# Side-chain swaps in an antibody Fv against a Methylococcaceae adhesin

A loop histidine, met by three acidic antibody side chains at once, was the most distinctive residue of this site on an adhesin from a Methylococcaceae bacterium. All structures and binding outcomes here were computed predictions, not measurements.

Target sequence: MKSNLIKLTVASGLLLGYMGAVSAHDVLNQPIGATVGATDYFQVTCTTDGVATERLEVQVNDDTAGSSILSLQVKKGLVARNTTDPVGANGVFSPLVTINGGNGIYDVIVDKTTAAARQYDISFHCKSSAANGNIHTGTAISQKQNQ

Starting design: VH: EVQLQQSGPELVKPGASVKMSCKASGYTFTIFNIHWVKQKPGQGLEWIGYIVIRSGYTKYNEKFKGKATLTSDKSSSTAYMELSSLTSEDSAVYYCARFRGDHYWGQGTLVTVSA VL: DIVMTQSPATLSVTPGDRVSLSCRASQSIHDSVHWYRQKSHESPRLLIKYADELESGIPSRFSGSGSGSDFTLSINSVEPEDVGVYYCQNDYNGQYTFGSGTKLEIK

The predicted pose of the binder on its target:
Amino acid sequence: MKSNLIKLTVASGLLLGYMGAVSAHDVLNQPIGATVGATDYFQVTCTTDGVATERLEVQVNDDTAGSSILSLQVKKGLVARNTTDPVGANGVFSPLVTINGGNGIYDVIVDKTTAAARQYDISFHCKSSAANGNIHTGTAISQKQNQ
Amino acid sequence: EVQLQQSGPELVKPGASVKMSCKASGYTFTIFNIHWVKQKPGQGLEWIGYIVIRSGYTKYNEKFKGKATLTSDKSSSTAYMELSSLTSEDSAVYYCARFRGDHYWGQGTLVTVSA
Amino acid sequence: DIVMTQSPATLSVTPGDRVSLSCRASQSIHDSVHWYRQKSHESPRLLIKYADELESGIPSRFSGSGSGSDFTLSINSVEPEDVGVYYCQNDYNGQYTFGSGTKLEIK
């Protein structure tokens, strides 16, 4: 069930569709396996689209009920942040976290606390500075590991 | 093609209840929440609540707690809203909608509460 | 709860005018705002999502801007088909509320 394409494509631009489109910013219904140490890994690429990227904003939503707790970590360079969805299956994303890493590749890790399979969503937005209007810039995501 | 197909218009008496349906097609029903929105004739949109299809979790606008009850049936890909203790203030068009990914709206169910 | 305040309530314009519709949130919601147009007797239709992202199939004369608590929908050259009521909607942190709407009319 790994494949799903994620509904990445649409919103706007997609990885391959930088041409004048706003990038997609959701990955939906992603599986993470039951093994205690199962870890999913994504890379988010932020690129200039008229204006340069200042930051990546990211959140995670655990779609599965139960006591396991799902978290997301995001890193670029020497800076990392964590966000956790404390209540699965209520439709509410974790607190927003931000990395001011500019254009380039951000590493995103998803993990959980117990040996229970989960499904989850990621919301991710590459944004320009306030001086440049706080607008979306080029945004793409690629899954690198699905456990 | 994604569609949210709602049940037909309802004419009901004050004090009664009504249950309307919203049948989803064209996507995996369990991965998106279904929202309900009220619109009185000539007035704005008012959010009622949502149901998380996968879990059954519901969240309501405080104004509609006790008035609206949201449920779903995964096997038929159908969400439901029941309105209780109807008054003339409940006369409105009620929409179901999906608000994540692309946004989709049903065509609306007209409820008329006649005194 | 987050209150979304729209102004003006009604805007009467001539085809070709540039117009701006305002939406203010009672607290910061980052860019968690979406704009809809509802034509008479129809369901609302999404125009702009996340403050500034134009929905597929929507004409480029529509644009959105803002972040934090102040948001604007702009139409750079109004056409007769743009008549309708425009709503902003927040979805910040699992809360969903609509503004009261701005009715756009042709003079």
């Amino acid at each position: 069930m790994k494949s799903n394409l994620i509904k990445l494509t649409v919103a706007s631009g997609l990885l391959l569709g930088y041409m004048g489109a706003v990038s997609a910013h959701d990955v939906l219904n992603q599986p993470i396996g039951a093994t205690v140490g199962a870890t999913d890994y994504f890379q988010v690429t932020c690129t200039t689209d008229g204006v340069a990227t200042e930051r990546l904003e990211v959140q995670v939503n655990d779609d599965t009920a139960g006591s396991s707790i799902l978290s997301l970590q995001v890193k670029k360079g020497l800076v990392a942040r964590n966000t956790t969805d404390p209540v699965g299956a209520n439709g509410v994303f974790s607190p927003l976290v931000t990395i001011n890493g500019g254009n380039g590749i951000y590493d995103v890790i998803v993990d959980k606390t117990t040996a229970a399979a989960r499904q989850y969503d990621i919301s991710f937005h590459c944004k320009s500075s306030a001086a440049n209007g706080n607008i979306h810039t080029g945004t793409a995501i690629s899954q690198k590991q699905n456990q | 093609e994604v569609q949210l197909q709602q049940s037909g218009p309802e004419l009901v008496k004050p004090g009664a209840s009504v249950k309307m349906s919203c049948k989803a097609s064209g996507y995996t029903f369990t991965i998106f929440n279904i929202h309900w929105v009220k619109q009185k004739p000539g007035q704005g949109l008012e959010w009622i609540g949502y149901i998380v299809i996968r879990s059954g979790y519901t969240k309501y606008n405080e104004k509609f707690k006790g008035k609206a009850t949201l449920t779903s049936d995964k096997s038929s890909s159908t969400a439901y809203m029941e309105l209780s203790s109807l008054t003339s203030e409940d006369s409105a068009v009620y929409y179901c909608a999906r608000f994540r990914g692309d946004h989709y709206w049903g065509q609306g169910t007209l409820v008329t509460v006649s005194a | 709860d987050i209150v979304m305040t729209q102004s003006p309530a009604t805007l009467s314009v001539t085809p070709g005018d540039r117009v701006s519709l305002s939406c203010r949130a009672s607290q910061s919601i980052h860019d968690s705002v979406h704009w809809y147009r509802q034509k008479s007797h129809e369901s609302p239709r999404l125009l702009i999502k996340y403050a500034d992202e134009l929905e597929s199939g929507i004409p480029s004369r529509f644009s959105g801007s803002g972040s934090g608590s102040d948001f604007t929908l702009s139409i750079n050259s109004v056409e007769p088909e743009d008549v309708g009521v425009y709503y902003c909607q927040n979805d910040y942190n699992g809360q969903y509320t609509f503004g009261s709407g701005t009715k756009l009319e042709i003079k």

Numbering is sequential along each chain. Binder residues are marked VH or VL, and all others belong to the target.

That histidine, His136, met VL Asp31, VL Asp52 and VL Glu53, while the VH loops covered Leu28, Asn29, Ala89 and Asn90. The starting design served as the first lead.

## Trial 1: VH Arg54Ala

With VH Arg54Ala, the variant was predicted to match the current lead as a binder. The arginine had hydrogen-bonded to Asn29 and Gln119. Alanine made no lasting contact, though VH Ile31 gained packing against Leu28. Those bonds appeared dispensable, but the swap was not kept.

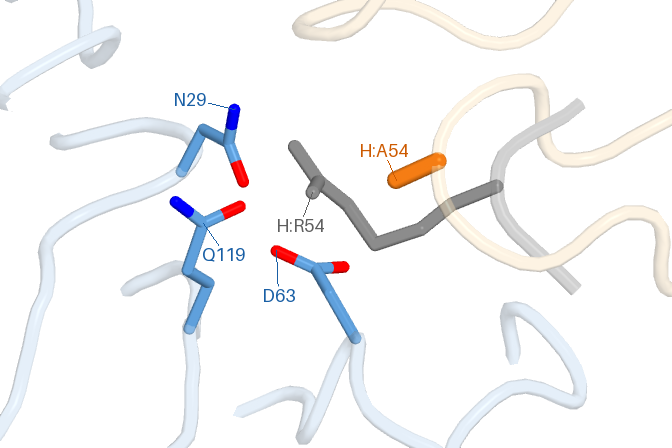
VH Arg54Ala, with the old side chain in gray, the new in orange, and target residues Asn29, Asp63 and Gln119 in blue. Only one of the repeated predictions is pictured each time, with dashes for its possible hydrogen bonds; the discussion ignores those that don't recur across predictions.

## Trial 2: VH Ser55Phe, VH Tyr57Leu, VH Arg100Val

In this binder, VH Ser55Phe, VH Tyr57Leu and VH Arg100Val sharply reduced predicted binding. The serine had bonded to the Ala89 backbone, the tyrosine had rested against Ala89 and Asn90, and the arginine against Phe93. The more hydrophobic variant could not be placed reliably and was dropped, with no single swap identifiable as the cause.

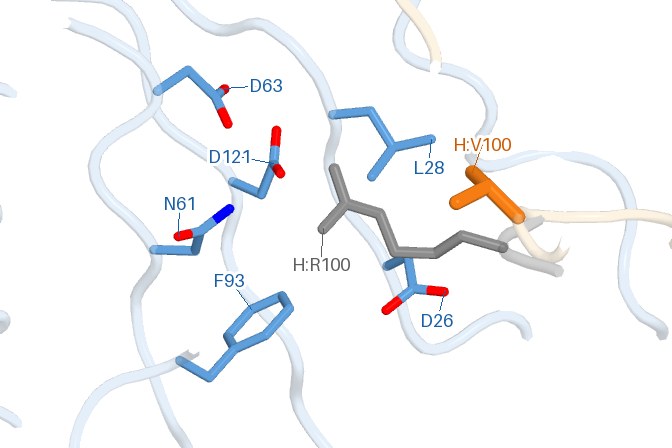
VH Arg100Val laid onto the earlier pose, near Asp26, Leu28 and Phe93.

## Trial 3: VL Tyr50Phe

Calculations indicated that VL Tyr50Phe strongly disfavored complex formation. The tyrosine had lain against His25 and His125. Phenylalanine retained the ring yet gave no dependable binding mode, suggesting that this polar patch needed the hydroxyl, perhaps for nearby Asp26. Tyrosine stayed.

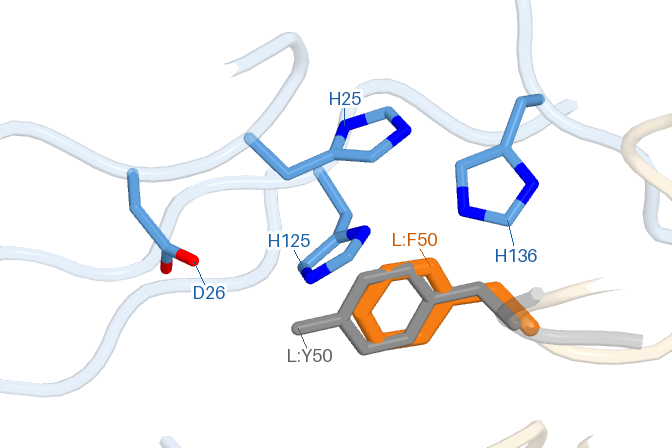
VL Tyr50Phe among His25, Asp26, His125 and His136.

## Trial 4: VH Tyr50Arg, VH Gly101Asn, VH Asp102Val

Applied to the current lead, VH Tyr50Arg, VH Gly101Asn and VH Asp102Val were predicted to disfavor binding. Arginine preserved tyrosine's bond to the Asn90 backbone. Asparagine brushed Ala21, Ser23, Asp26 and Leu28, where glycine had grazed only Asp26, and VH position 102 stayed unengaged. VH Arg54 gained a salt bridge to Asp63, so the contacts did not explain the decline. The set was discarded.

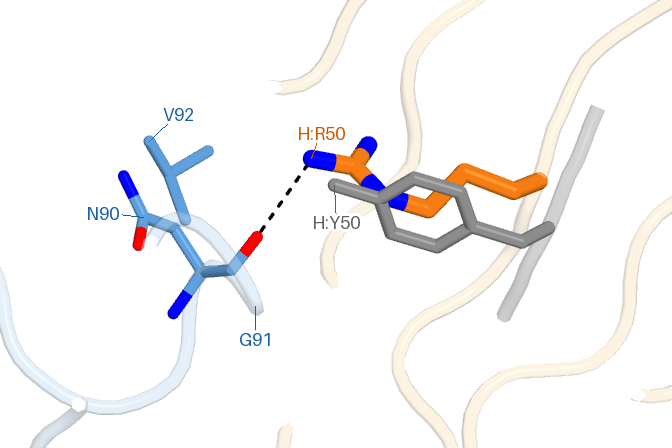
VH Tyr50Arg beside Asn90, Gly91 and Val92.

## Trial 5: VH Arg54Gln, VH Asp102Ser, VL Glu53Asp

Computed against the current lead, VH Arg54Gln, VH Asp102Ser and VL Glu53Asp came out negative for binding. Glutamine lost the arginine's hydrogen bonds and merely skimmed Asp63 and Gln119, while VH position 102 still lacked a partner. The shorter VL Asp53 kept the bond to His25 but lost packing against His25 and His136. That loss may have contributed, but was not isolated. None was kept.

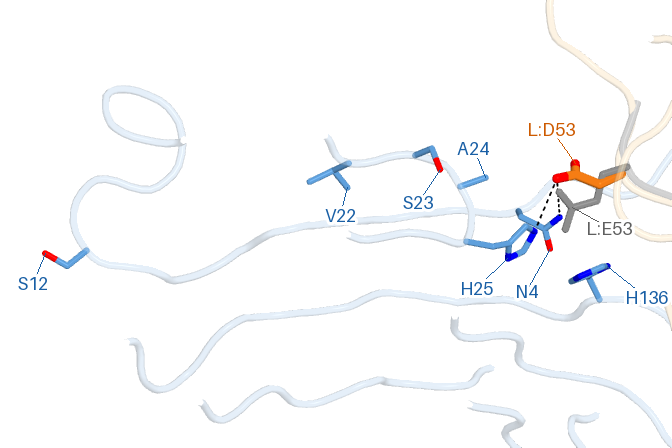
VL Glu53Asp near Ala24, His25 and His136.

## Trial 6: VH Gly101Leu

With VH Gly101Leu, predicted affinity rose steeply. Glycine in this CDR-H3 position had scarcely reached Asp26, whereas leucine settled against Ala21, Val22, Asp26 and Leu28. Its branched nonpolar side chain probably filled space over a largely hydrophobic patch that the polar asparagine had only brushed. This variant became the current lead.

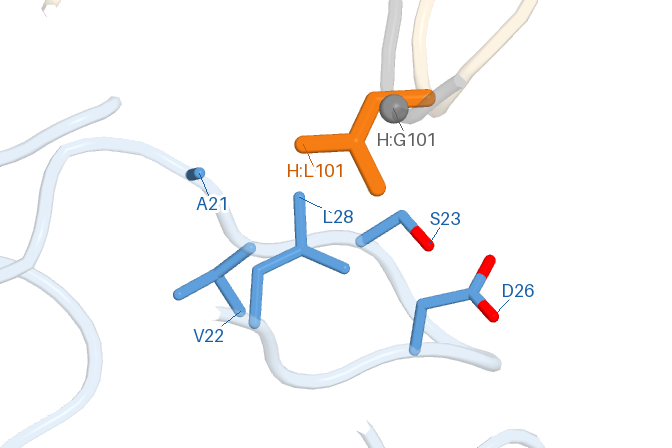
VH Gly101Leu with Ala21, Val22, Asp26 and Leu28.

## Trial 7: VH Ile31Thr, VH Ile34Met, VH Asp102Glu

Set against VH Ile31Thr, VH Ile34Met and VH Asp102Glu, the current lead was predicted to remain much the better binder, and was retained. Threonine lay against Asn29 as isoleucine had, and the other two positions stayed out of contact. Elsewhere, Asp26 lost the salt bridge from VH Arg100 and the hydrogen bond from VL Tyr50 present in the current lead. New contacts from VH Val52 to Ala89 and VL Ser67 to Asn134 apparently did not compensate.

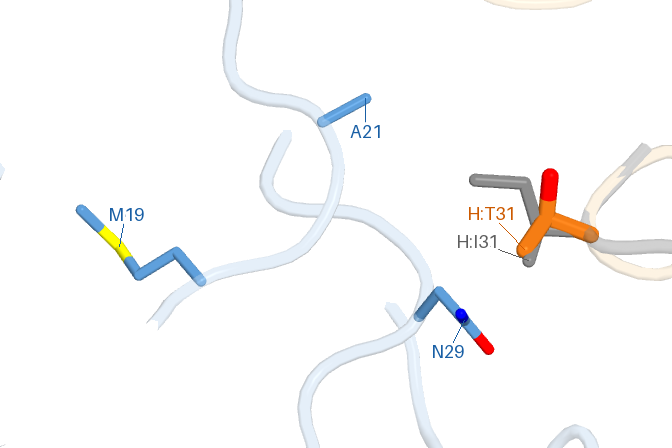
VH Ile31Thr near Met19, Ala21 and Asn29.

## Trial 8: VH Ile31Thr

In this binder, VH Ile31Thr alone greatly reduced modelled binding. Both residues packed against Asn29, and VL Glu53 gained a bond to His136, so the contacts left the drop unexplained. Threonine's smaller nonpolar surface may have mattered in this background. The current lead stood.

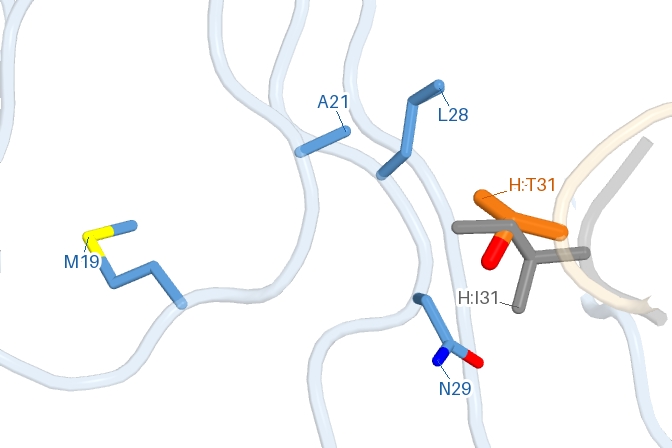
VH Ile31Thr beside Met19, Ala21, Leu28 and Asn29.

## Trial 9: VH Asp102Glu

Calculations indicated that VH Asp102Glu was roughly neutral toward complex formation. The swap lengthened the side chain while preserving its charge, and neither acid engaged the target steadily. The current lead was unchanged.

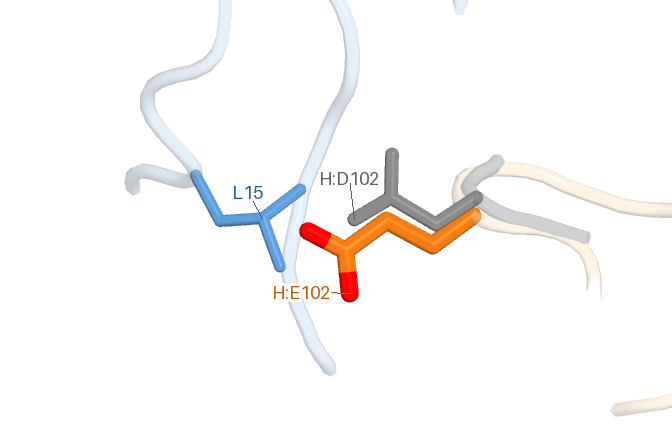
VH Asp102Glu with target residue Leu15.

## Trial 10: VL Glu53Ile

Applied to the current lead, VL Glu53Ile was predicted to be about binding-neutral. Isoleucine gave up the hydrogen bond to His25 but still lay against His25 and His136. VH Tyr57 gained packing with Ala89, and VH Arg100 with Leu28. Alongside the earlier aspartate variant, this suggested that covering the histidines mattered more than charge. The swap was not adopted.

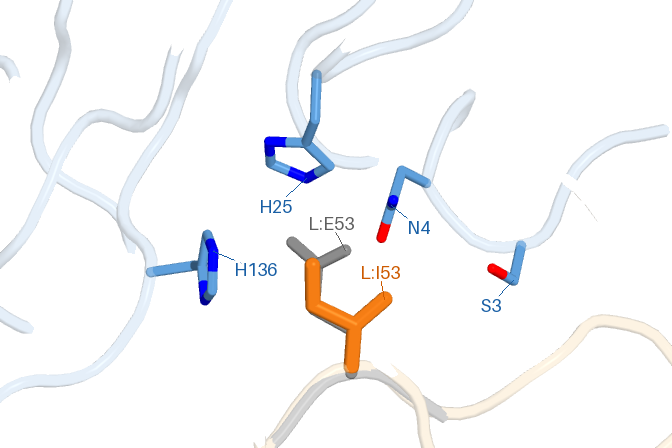
VL Glu53Ile beside His25 and His136.

## Trial 11: VL Asp31Leu

Computed against the current lead, VL Asp31Leu was strongly negative for binding. Despite sitting near the like-charged Glu57, aspartate had formed a salt bridge with Lys127 and a hydrogen bond with His136. Leucine could supply neither, which probably explained why no reliable complex emerged. Aspartate stayed.

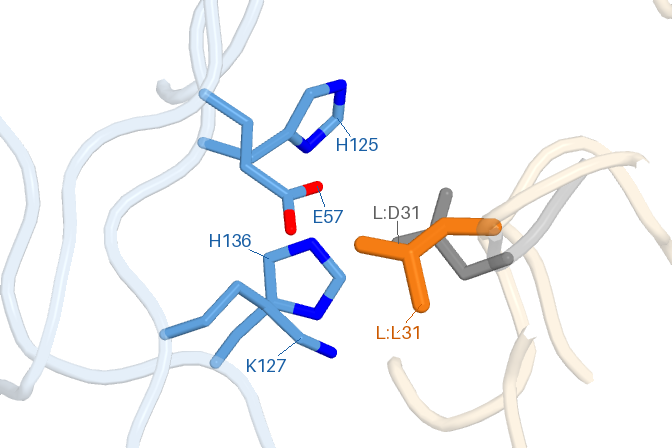
VL Asp31Leu among Glu57, His125, Lys127 and His136.

## Trial 12: VH Ile31Thr, VH Asp102Glu, VL Ser32Lys

With VH Ile31Thr, VH Asp102Glu and VL Ser32Lys, expected affinity rose. Threonine packed against Leu28 as well as Asn29, and glutamate remained unengaged. Lysine lightly reached Gln59, Leu96, Ser123 and His125, where serine had no stable contact. VH Arg100 lost its Asp26 salt bridge and Phe93 packing.

Since the VH swaps had individually been harmful and neutral, the lysine plausibly made the difference, but it was never tried alone and its faint contacts explained little. All three entered the current lead.

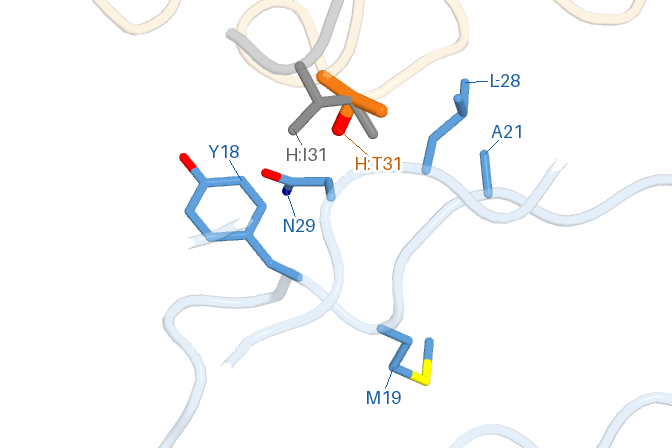
VH Ile31Thr near Tyr18, Met19, Leu28 and Asn29.

## Trial 13: VH Ile34Met

With VH Ile34Met in place, the variant was expected to roughly equal the current lead. Neither side chain held a target contact, consistent with a position that usually faces the domain core. Isoleucine was retained.

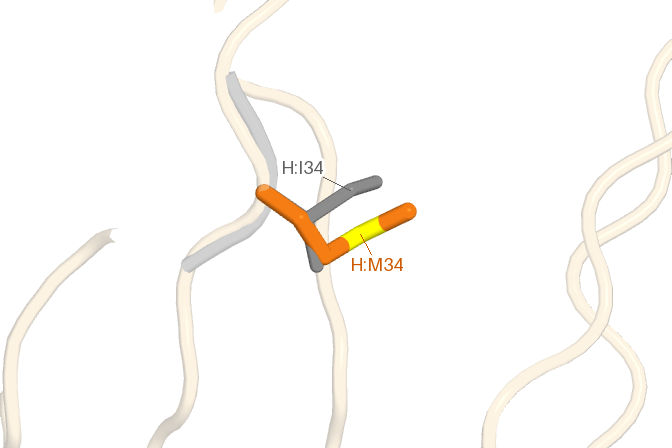
VH Ile34Met, with no target residue close enough to draw.

## Trial 14: VH Thr31Ile, VH Leu101Gly, VL Lys32Ser

In this binder, VH Thr31Ile, VH Leu101Gly and VL Lys32Ser greatly reduced predicted binding. Isoleucine kept threonine's contacts with Leu28 and Asn29, but glycine surrendered the packing against Ala21, Asp26 and Leu28, only grazing Ser23 and Asp26. Serine lost the lysine's light contacts. VL Tyr50 lost its bond to Asp26, while VH Arg100 regained Phe93. Removing leucine probably contributed, given trial 6. The reversions were rejected.

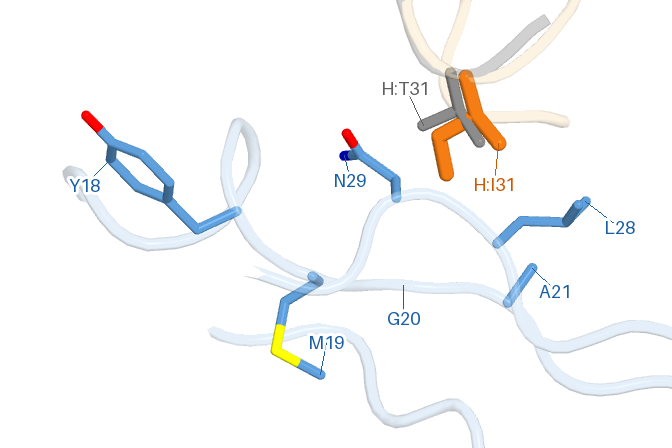
VH Thr31Ile near Met19, Ala21, Leu28 and Asn29.

## The final design

The best design came from trial 12 and carried VH Ile31Thr, VH Gly101Leu, VH Asp102Glu and VL Ser32Lys. It was predicted to bind far better than the start, with a confidently modelled interface.

Final sequence: VH: EVQLQQSGPELVKPGASVKMSCKASGYTFTTFNIHWVKQKPGQGLEWIGYIVIRSGYTKYNEKFKGKATLTSDKSSSTAYMELSSLTSEDSAVYYCARFRLEHYWGQGTLVTVSA VL: DIVMTQSPATLSVTPGDRVSLSCRASQSIHDKVHWYRQKSHESPRLLIKYADELESGIPSRFSGSGSGSDFTLSINSVEPEDVGVYYCQNDYNGQYTFGSGTKLEIK

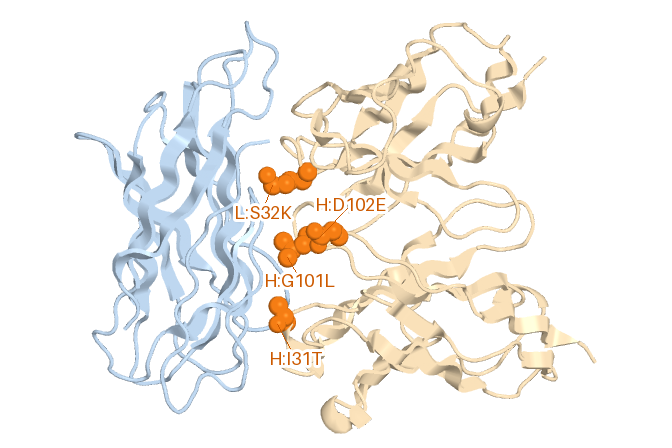
The final complex, with the target pale blue, the binder pale orange and side chains that differ from the start as orange spheres.

## What this target wants from a binder

The predictions favored leucine's nonpolar bulk at VH position 101, over Ala21 and Leu28. They also favored an acid at VL position 31, facing Lys127 and His136, and tyrosine at VL position 50, nestled among histidines and bonded to Asp26. VL Asp52 against His136, VH Phe32 against Leu28, and VH Tyr50, VH Ser55 and VH Tyr57 along Ala89 to Gly91 supported the interface, though none was tested alone.

VH position 54 tolerated alanine, VL position 53 isoleucine, and VH positions 34 and 102 conservative swaps. VH Thr31 was favored only in the company of VL Lys32. The predictions argued against removing the VL Tyr50 hydroxyl, making VL position 31 nonpolar, leaving glycine at VH position 101, or making VH positions 55, 57 and 100 more hydrophobic all at once.